# Mutational analysis of a minibinder against phosphoribosylglycinamide formyltransferase

The target was a Bacillales protein annotated as phosphoribosylglycinamide formyltransferase, of which the sequence used may be a single domain. Its site comprised several strands and their neighboring loops, with aromatic side chains lying among polar and charged ones.

Target sequence: MDKHKQVETPAGLALLERLRTICTQFPEVQEKVDSFGHITFRVGDKPFVMLGERGLEASFSLKTTPHSQELLLHKGGYTKTPYIGQHGWVSVSGFTTPDWEEIEGLIQEGYLRTAPKRLAKLYREQQGQRR

Starting minibinder, 94 residues: PPTVAELAERLQPKDPADPEDIFQRAKEVVRREGVDPGRIRELLPRLMFGPEGPGVFPEPPSRAEIEAEVARLPAADQPLLKDVALLVVEILRQ

Folding the sequences together gives this model.
């Protein structure tokens, strides 16, 4: 039995594809649907990106720090994620025009803060070798 | 039967930034007390996000809304499910 509706609108699927493109750059990221129906991207089985769709609106959430969250909320374009926002999560609506360059940087930092030290070091070594 | 304090201790998430963590803990808590963990799968997503899914989040449910959702489930399970649901919402609001 499908417990919860997953992303199915064209806008939501486009957000999903964009998030997949970003997240597959990082070592050992897994895409999993959680028990609430969020599509989540995880490292070490801890989430750093989530995507959900309610009615026709898709939105995604990014794990940041409380300090970064404060700055992003004041800048605009981000909202505090309910329930888990006190742990630094912010959300972006698919009805807005996301700043994808900024968001990709936030996702990378969320990955590095969430990943076990071994994987964070592996990623930095891969980035250094590209040069 | 466990006290509210004992339930609260067992429901404390290891990763409070991951909603899946407390969801799995809630399932284990009710299973240990002889309640079908499927009750948690029926209850928590609907209680916390409503029937349309987890996109844009609603305001957290009131106590009355929690009690109404629990009342839809088998009567024998309701006392434990009510305590667990109230605690889950309280823990996540912290």
């Amino acid at each position: 039995m499908d417990k919860h509706k997953q992303v199915e609108t064209p806008a939501g699927l486009a957000l999903l594809e964009r998030l997949r493109t970003i997240c597959t750059q990082f070592p050992e990221v897994q895409e999993k649907v959680d028990s609430f129906g969020h599509i989540t991207f995880r490292v070490g089985d801890k989430p750093f990106v989530m995507l959900g769709e309610r009615g026709l609106e898709a939105s995604f959430s990014l794990k940041t720090t409380p300090h970064s969250q404060e700055l992003l909320l004041h800048k605009g374009g981000y909202t505090k994620t309910p329930y888990i926002g006190q742990h630094g999560w912010v959300s972006v609506s698919g009805f807005t025009t996301p700043d994808w360059e900024e968001i990709e940087g936030l996702i990378q930092e969320g990955y590095l803060r969430t990943a076990p030290k071994r994987l964070a070091k592996l990623y930095r070594e891969q980035q250094g070798q590209r040069r | 039967p466990p006290t509210v304090a004992e339930l609260a201790e067992r429901l404390q998430p290891k990763d409070p930034a991951d909603p899946e963590d407390i969801f799995q803990r809630a399932k284990e808590v009710v299973r240990r007390e002889g309640v079908d963990p499927g009750r948690i799968r029926e209850l928590l997503p609907r209680l916390m996000f409503g029937p349309e899914g987890p996109g844009v989040f609603p305001e957290p449910p009131s106590r009355a809304e929690i009690e109404a959702e629990v009342a839809r489930l088998p009567a024998a399970d309701q006392p434990l499910l009510k305590d667990v649901a109230l605690l889950v919402v309280e823990i996540l609001r912290q």

All structures and binding effects were computed rather than measured, so experiments might show otherwise. Each variant was made from, and compared with, the best design up to that point, called the template.

## A17->S

Binder A17, in a loop, rested against target H87 and hydrogen bonded through its backbone to target W89. For binding to the target, A17->S was predicted to be neutral, and the template was unchanged. Serine kept the H87 contact but not the bond to W89, suggesting that either small residue could be accommodated.

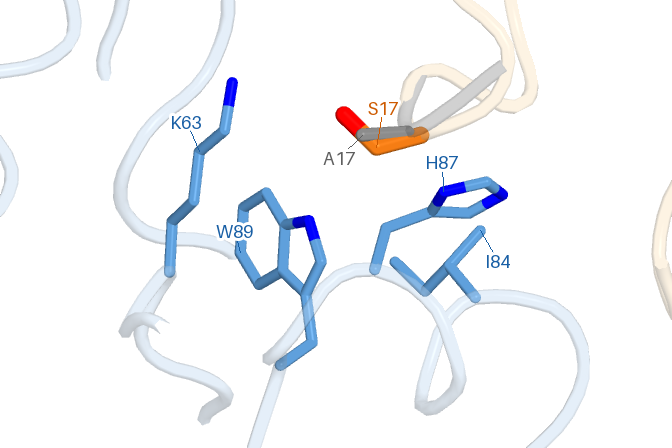
Binder mutation A17->S, with the old side chain gray, the new one orange, and target K63, I84, H87 and W89 blue. Only one of the repeated predictions is pictured each time, with dashes for its possible hydrogen bonds; the discussion ignores those that don't recur across predictions.

## F23->Q, P45->H and M48->V

Binder F23, in helix 2, and P45 and M48, in helix 3, surrounded target F36 and also touched target S35, H4 and Y83, respectively. For the triple mutant, predicted binding was much lower. No reliable complex was obtained. Disruption of the nonpolar surface around F36 was a plausible cause, though no single mutation could be blamed.

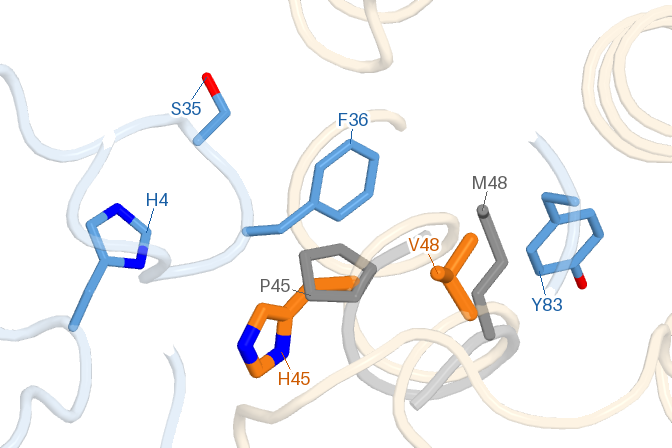
Binder P45->H and M48->V with target H4, S35, F36 and Y83.

## E20->D

Binder E20, in helix 2, lay against target S35 and the like-charged D34, hydrogen bonding to the serine's side chain and backbone. Variant E20->D was predicted to be affinity-lowering. Aspartate preserved the hydrogen bonds but lost the packing against S35, perhaps because it is shorter by a methylene group.

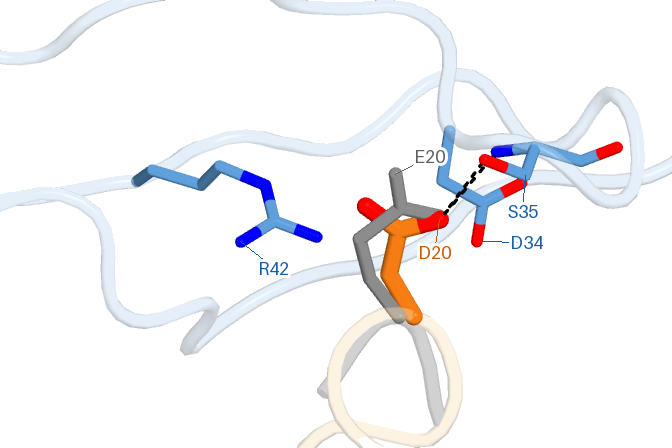
Binder E20->D with target D34, S35 and R42.

## L92->A

Binder L92, in helix 5, contacted target Y83, and its backbone hydrogen bonded to target Q86. The computed effect of L92->A on affinity was detrimental. Alanine still reached Y83, but the bond to Q86 disappeared. The larger leucine probably covered the ring better and steadied this end of the helix.

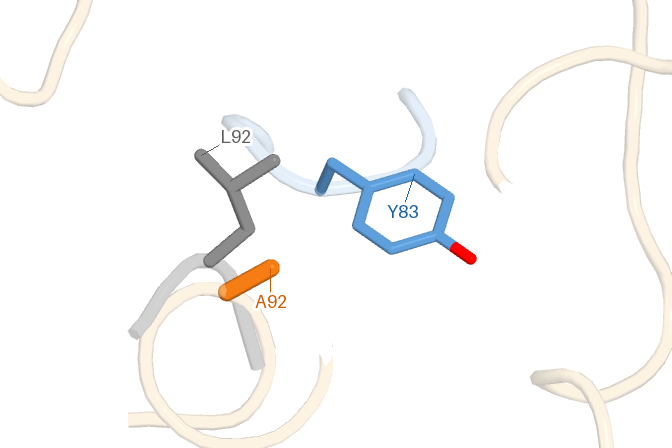
Binder L92->A with target Y83.

## E52->N

Binder loop residue E52 only grazed target K5, E53, R54 and G55. With E52->N swapped in, the design was predicted to be a weaker binder. Asparagine found no lasting partner, and binder P54 lost its contact with target H38. Removing a negative charge near the target's lysine and arginine may have disturbed the loop's placement.

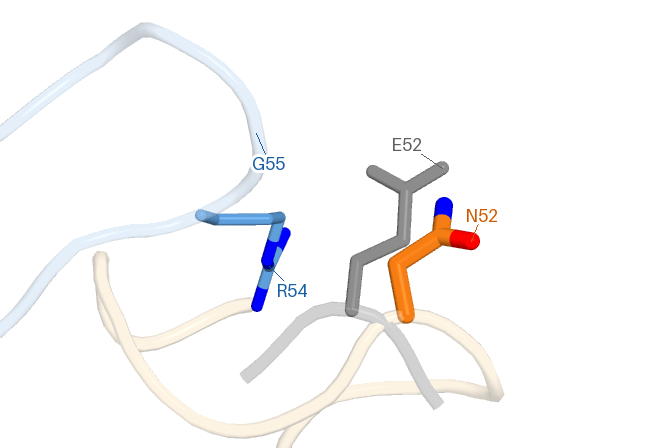
Binder E52->N with target R54 and G55.

## F57->S, R93->W and Q94->Y

Binder loop residue F57 lay against target H38, T81 and P82. At the binder's C terminus, the backbone of R93 hydrogen bonded to target Q86, which Q94 merely brushed. Against the template, this variant was expected to lose on binding. Serine scarcely reached P82, tyrosine made no stable contact, and tryptophan settled on target Y83, which binder P60 left. Losing the F57 ring may have contributed, but its effect was not isolated.

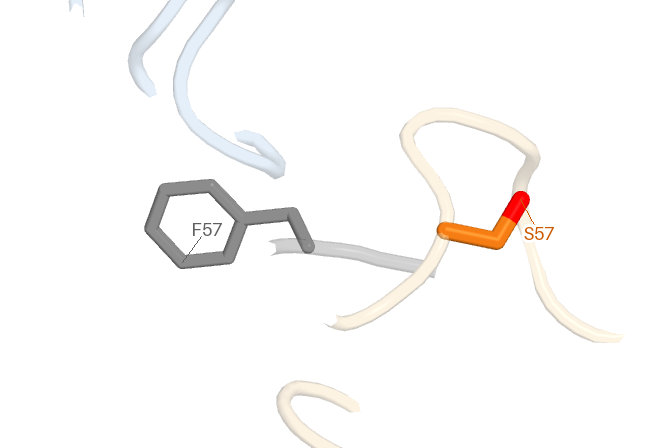
Binder F57->S, with the old binder superposed on the new pose and no target residue near enough to draw.

## G55->R

Binder G55, in a loop, made glancing contact with target G52, E53, R54 and S59. For binding to the target, G55->R was predicted to be strongly detrimental. Yet arginine formed a salt bridge with target E57, leaned on R54 and made a backbone hydrogen bond to target H38, while binder F57 lost target T81. These contacts hardly explained so large a penalty; the loop may need glycine's small size or backbone freedom.

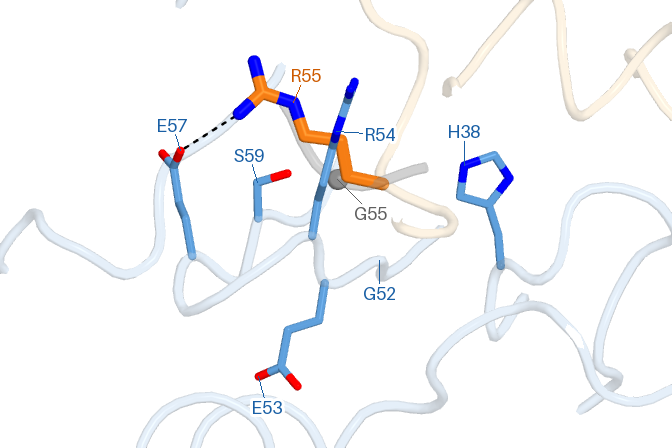
Binder G55->R with target H38, G52, E53, R54, E57 and S59.

## A17->I, F23->S and G55->E

Binder A17 contacted target H87 and W89, binder F23 covered target S35 and F36, and binder G55 sat loosely near target R54. For these mutations together, modelled binding was far lower. The variant could not be placed with confidence. It lacked both an aromatic partner for F36 and the loop glycine, either of which might have mattered, as might the added bulk at position 17.

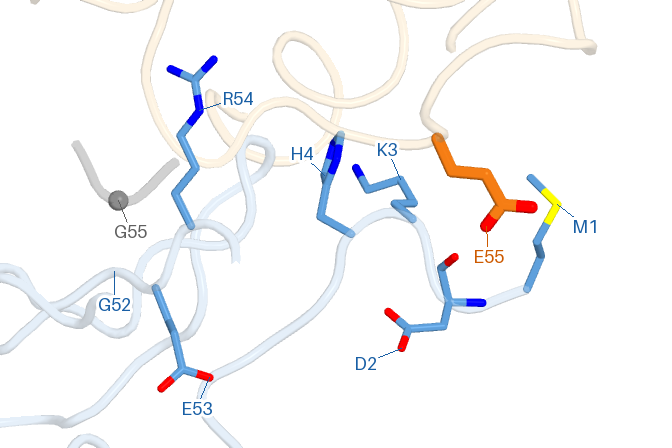
Binder G55->E, superposed on the earlier design's pose, with target M1 to H4 and G52 to R54.

## F49->V

Binder F49, in helix 3, touched target F36, H38 and Y83. Variant F49->V was predicted to be affinity-enhancing and became the template. Valine retained F36 and reached target R54. Binder V56 now packed against target M50 and L51, with a backbone hydrogen bond to target S59, while binder P54 left target G37 and H38, and binder F57 left target T81. The smaller side chain apparently let the following loop settle against the target's strands.

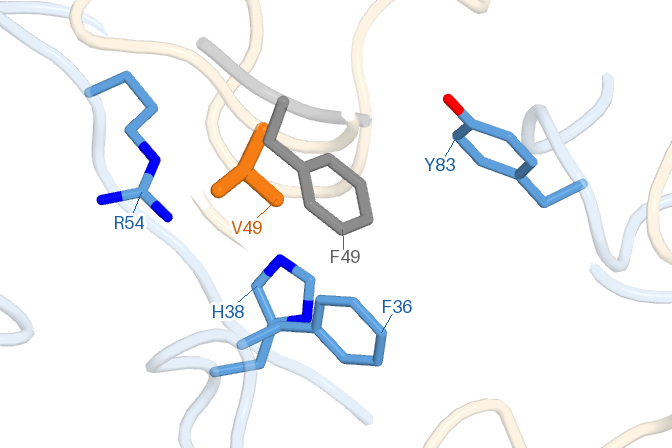
Binder F49->V with target F36, H38, R54 and Y83.

## I22->V

Binder I22, in helix 2, had no persistent contact with the target. The predicted effect of I22->V on affinity was severely detrimental. Valine had no such contact either, so the interface offered no explanation. The missing methyl group may have supported the binder's own packing.

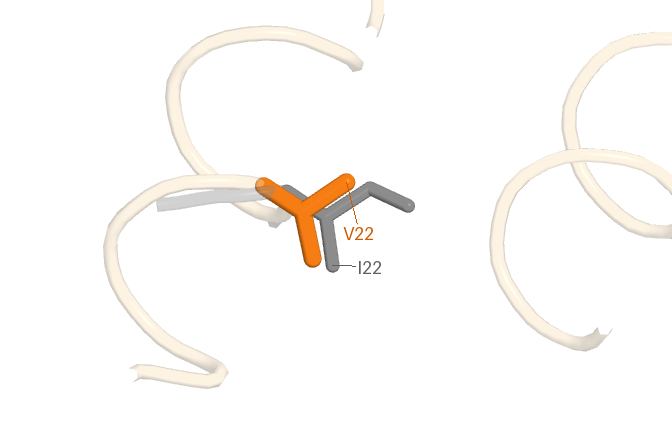
Binder I22->V, with no target residue near enough to draw.

## F23->L, Q24->N and E59->F

In the binder's helix 2, F23 lay on target S35 and F36, and Q24 hydrogen bonded to S35; binder loop residue E59 skimmed target P82. With all three mutations swapped in, the design was modelled as a much weaker binder. No dependable pose emerged. Although leucine is nonpolar and asparagine keeps an amide, their altered shape and reach may have fitted this target loop poorly.

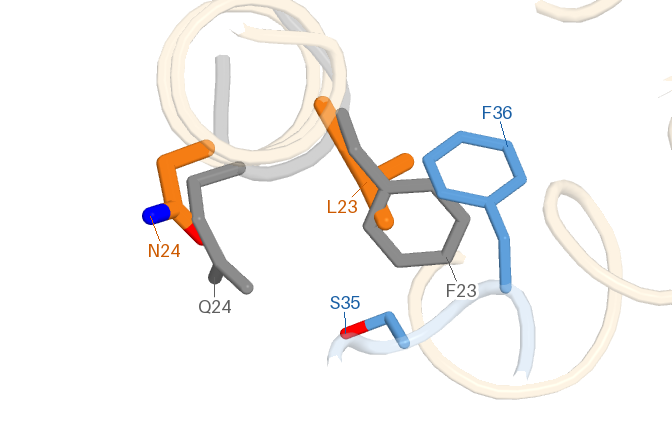
Binder F23->L and Q24->N with target S35 and F36.

## L44->V, P54->K and E59->Y

These binder residues touched the target only lightly: L44, in helix 3, at target F36, and loop residues P54 at target R54, E57 and S59 and E59 at target P82. Against the template, the variant was expected to lose heavily on binding. Lysine contacted target K5 and E53 and formed a salt bridge with target E8, whereas the other new residues engaged little. The pose shifted, separating binder V49 from target R54 and binder V56 from target M50 and L51, losses that probably outweighed the new charge pair.

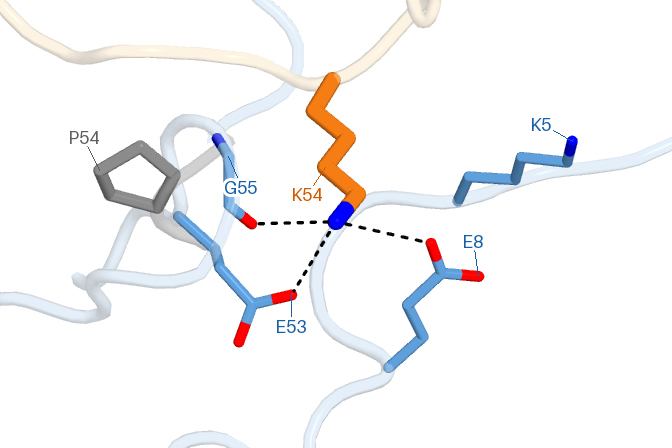
Binder P54->K with target K5, E8, E53 and G55, the old binder superposed on the new pose.

## A17->S, V30->A and P58->A

Binder A17 contacted target H87 and W89, binder V30 in helix 2 had no regular target partner, and binder loop residue P58 grazed target P82 and Y83. For binding to the target, the combination was predicted to be beneficial, and it joined F49->V in the template.

Serine kept alanine's contacts and added a hydrogen bond to target K63, while the new alanines made little or no contact. Binder V56 exchanged its backbone bond to target S59 for packing, and the backbone of binder F57 bonded to target R54. Because A17->S alone had been neutral in the starting design, the gain may have depended on context, such as a loop relieved of proline's constraint.

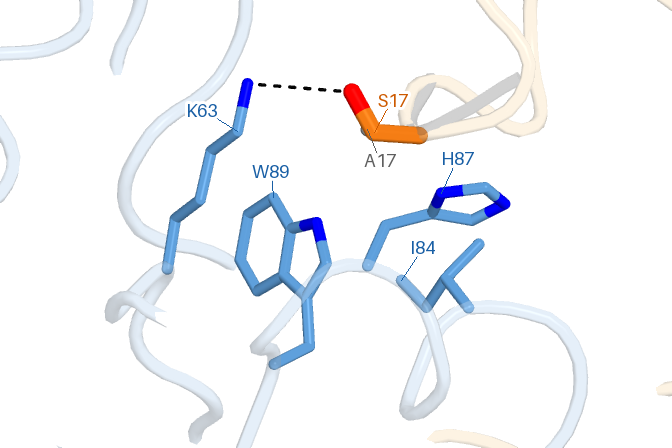
Binder A17->S with target K63, I84, H87 and W89.

## E20->D, F23->V and V56->T

Binder E20 and F23 engaged the target from D34 to F36, while binder V56 nestled among target H38, M50, L51, S59, F60 and S61. For this variant, computed binding was far lower. Positions 20 and 23 kept their partners, but threonine made only marginal contacts, and the binder loop rearranged around target E53 to G55. A hydroxyl probably suited the valine's pocket poorly, although E20->D had already been unfavorable alone and the F23 ring was also gone.

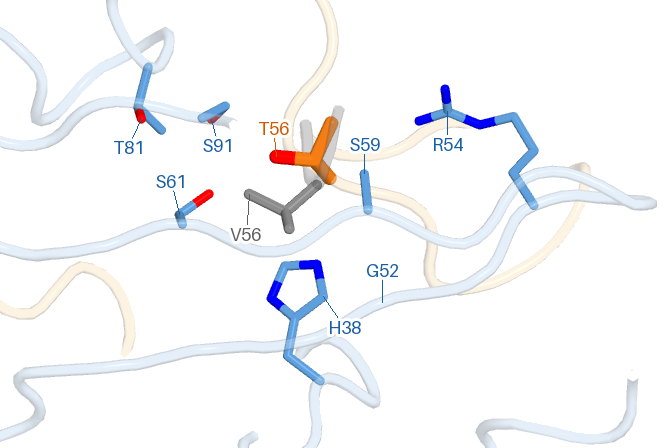
Binder V56->T with target H38, G52, R54, S59, S61, T81 and S91.

## E52->W

In this template, binder E52 hydrogen bonded through its backbone to target R54. Variant E52->W was predicted to be sharply affinity-lowering. Tryptophan held no stable contact, and backbone bonds vanished from binder V49 and P54 to target R54 and from binder P51 to target G55. As with asparagine, removing the acidic side chain seemed to unsettle the surrounding loop.

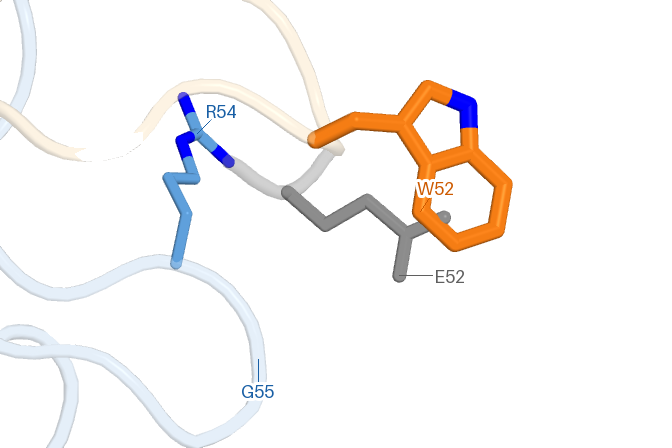
Binder E52->W with target R54 and G55.

## P19->Y, P45->I and E59->V

Binder P19, in helix 2, fitted against target F36, M50 and I84; binder P45 touched F36, and binder E59 brushed target P82 and Y83. The modelled effect on affinity was strongly detrimental. Tyrosine added target H38 and Y83 and a hydrogen bond to the P82 backbone, but isoleucine met target H4 instead of F36, and valine had no lasting contact. Binder S17, P51 and E52 lost hydrogen bonds, suggesting that extra bulk displaced other parts of the interface.

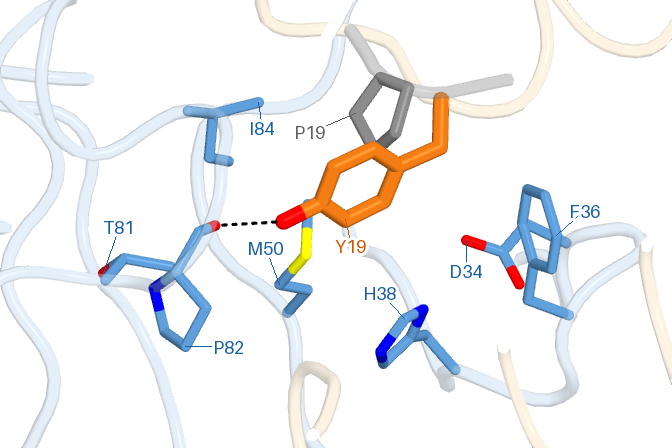
Binder P19->Y with target D34, F36, H38, M50, T81, P82 and I84.

## F57->L

Binder F57 lay among target F36, H38, P82 and Y83, its backbone bonded to target R54. Against the template, F57->L was expected to lose on binding. Leucine gained target I84 but gave up F36 and R54. Binder G55 and V56 found new contacts, whereas binder Q24, V49 and P51 lost others. A flat ring probably filled this aromatic environment better than a branched chain.

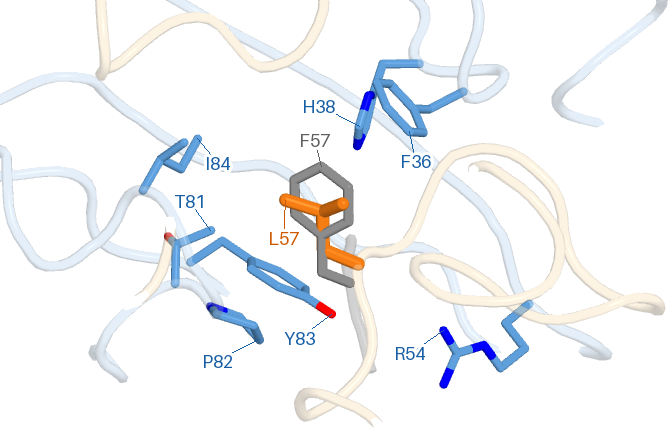
Binder F57->L with target F36, H38, R54 and T81 to I84.

## G53->E

Binder loop residue G53 lay at the fringe of target R54 and E57. For binding to the target, G53->E was predicted to be detrimental. Glutamate rested on R54 and hydrogen bonded to the backbone of target G55, and binder G55 and V56 gained contacts. However, binder Q24, V49 and P51 lost interactions with target S35, R54 and G55, respectively. Glycine may have permitted a more favorable loop shape.

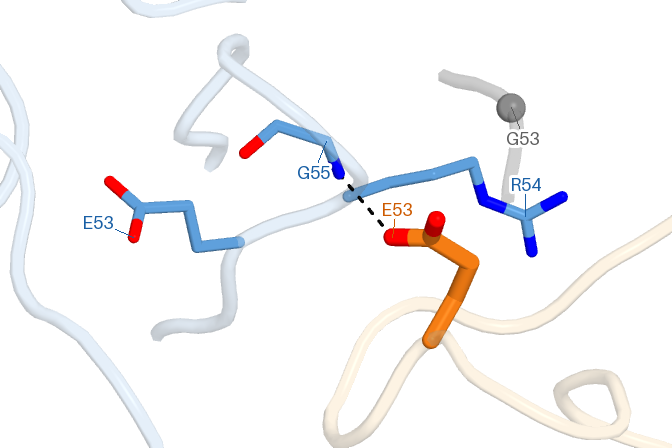
Binder G53->E with target E53, R54 and G55, the old binder superposed on the new pose.

## The final design and the target's preferences

The best design carried A17->S, V30->A, F49->V and P58->A. It was predicted to bind far better than the starting design, with a confidently modelled interface.

Final sequence: PPTVAELAERLQPKDPSDPEDIFQRAKEVARREGVDPGRIRELLPRLMVGPEGPGVFAEPPSRAEIEAEVARLPAADQPLLKDVALLVVEILRQ

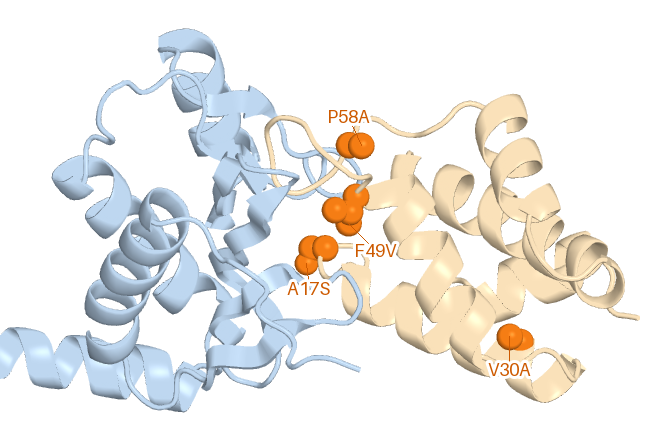
The final complex, with the target pale blue, the binder pale orange, and side chains differing from the start as orange spheres.

The predictions favored a nonpolar surface around target F36 and Y83, supplied by binder P19, F23, P45, M48, V49, F57, P60 and L92. Single mutations supported valine over phenylalanine at 49, an aromatic ring at 57 and leucine over alanine at 92; F23 was replaced only in combinations, all unfavorable. The binder's central loop fared best with nonpolar V56 against the target's strands, glutamate at 52 and glycines at 53 and 55, its backbone hydrogen bonding to target H38, R54, G55 and S59.

On the polar flank, the favored design paired a small residue at binder position 17 with target H87, binder D18 with target R42, and binder E20 and Q24 with target S35. The predictions argued against shortening binder E20 or I22, replacing those loop glycines with charged residues, or adding bulk that gained local contacts at the expense of the wider interface.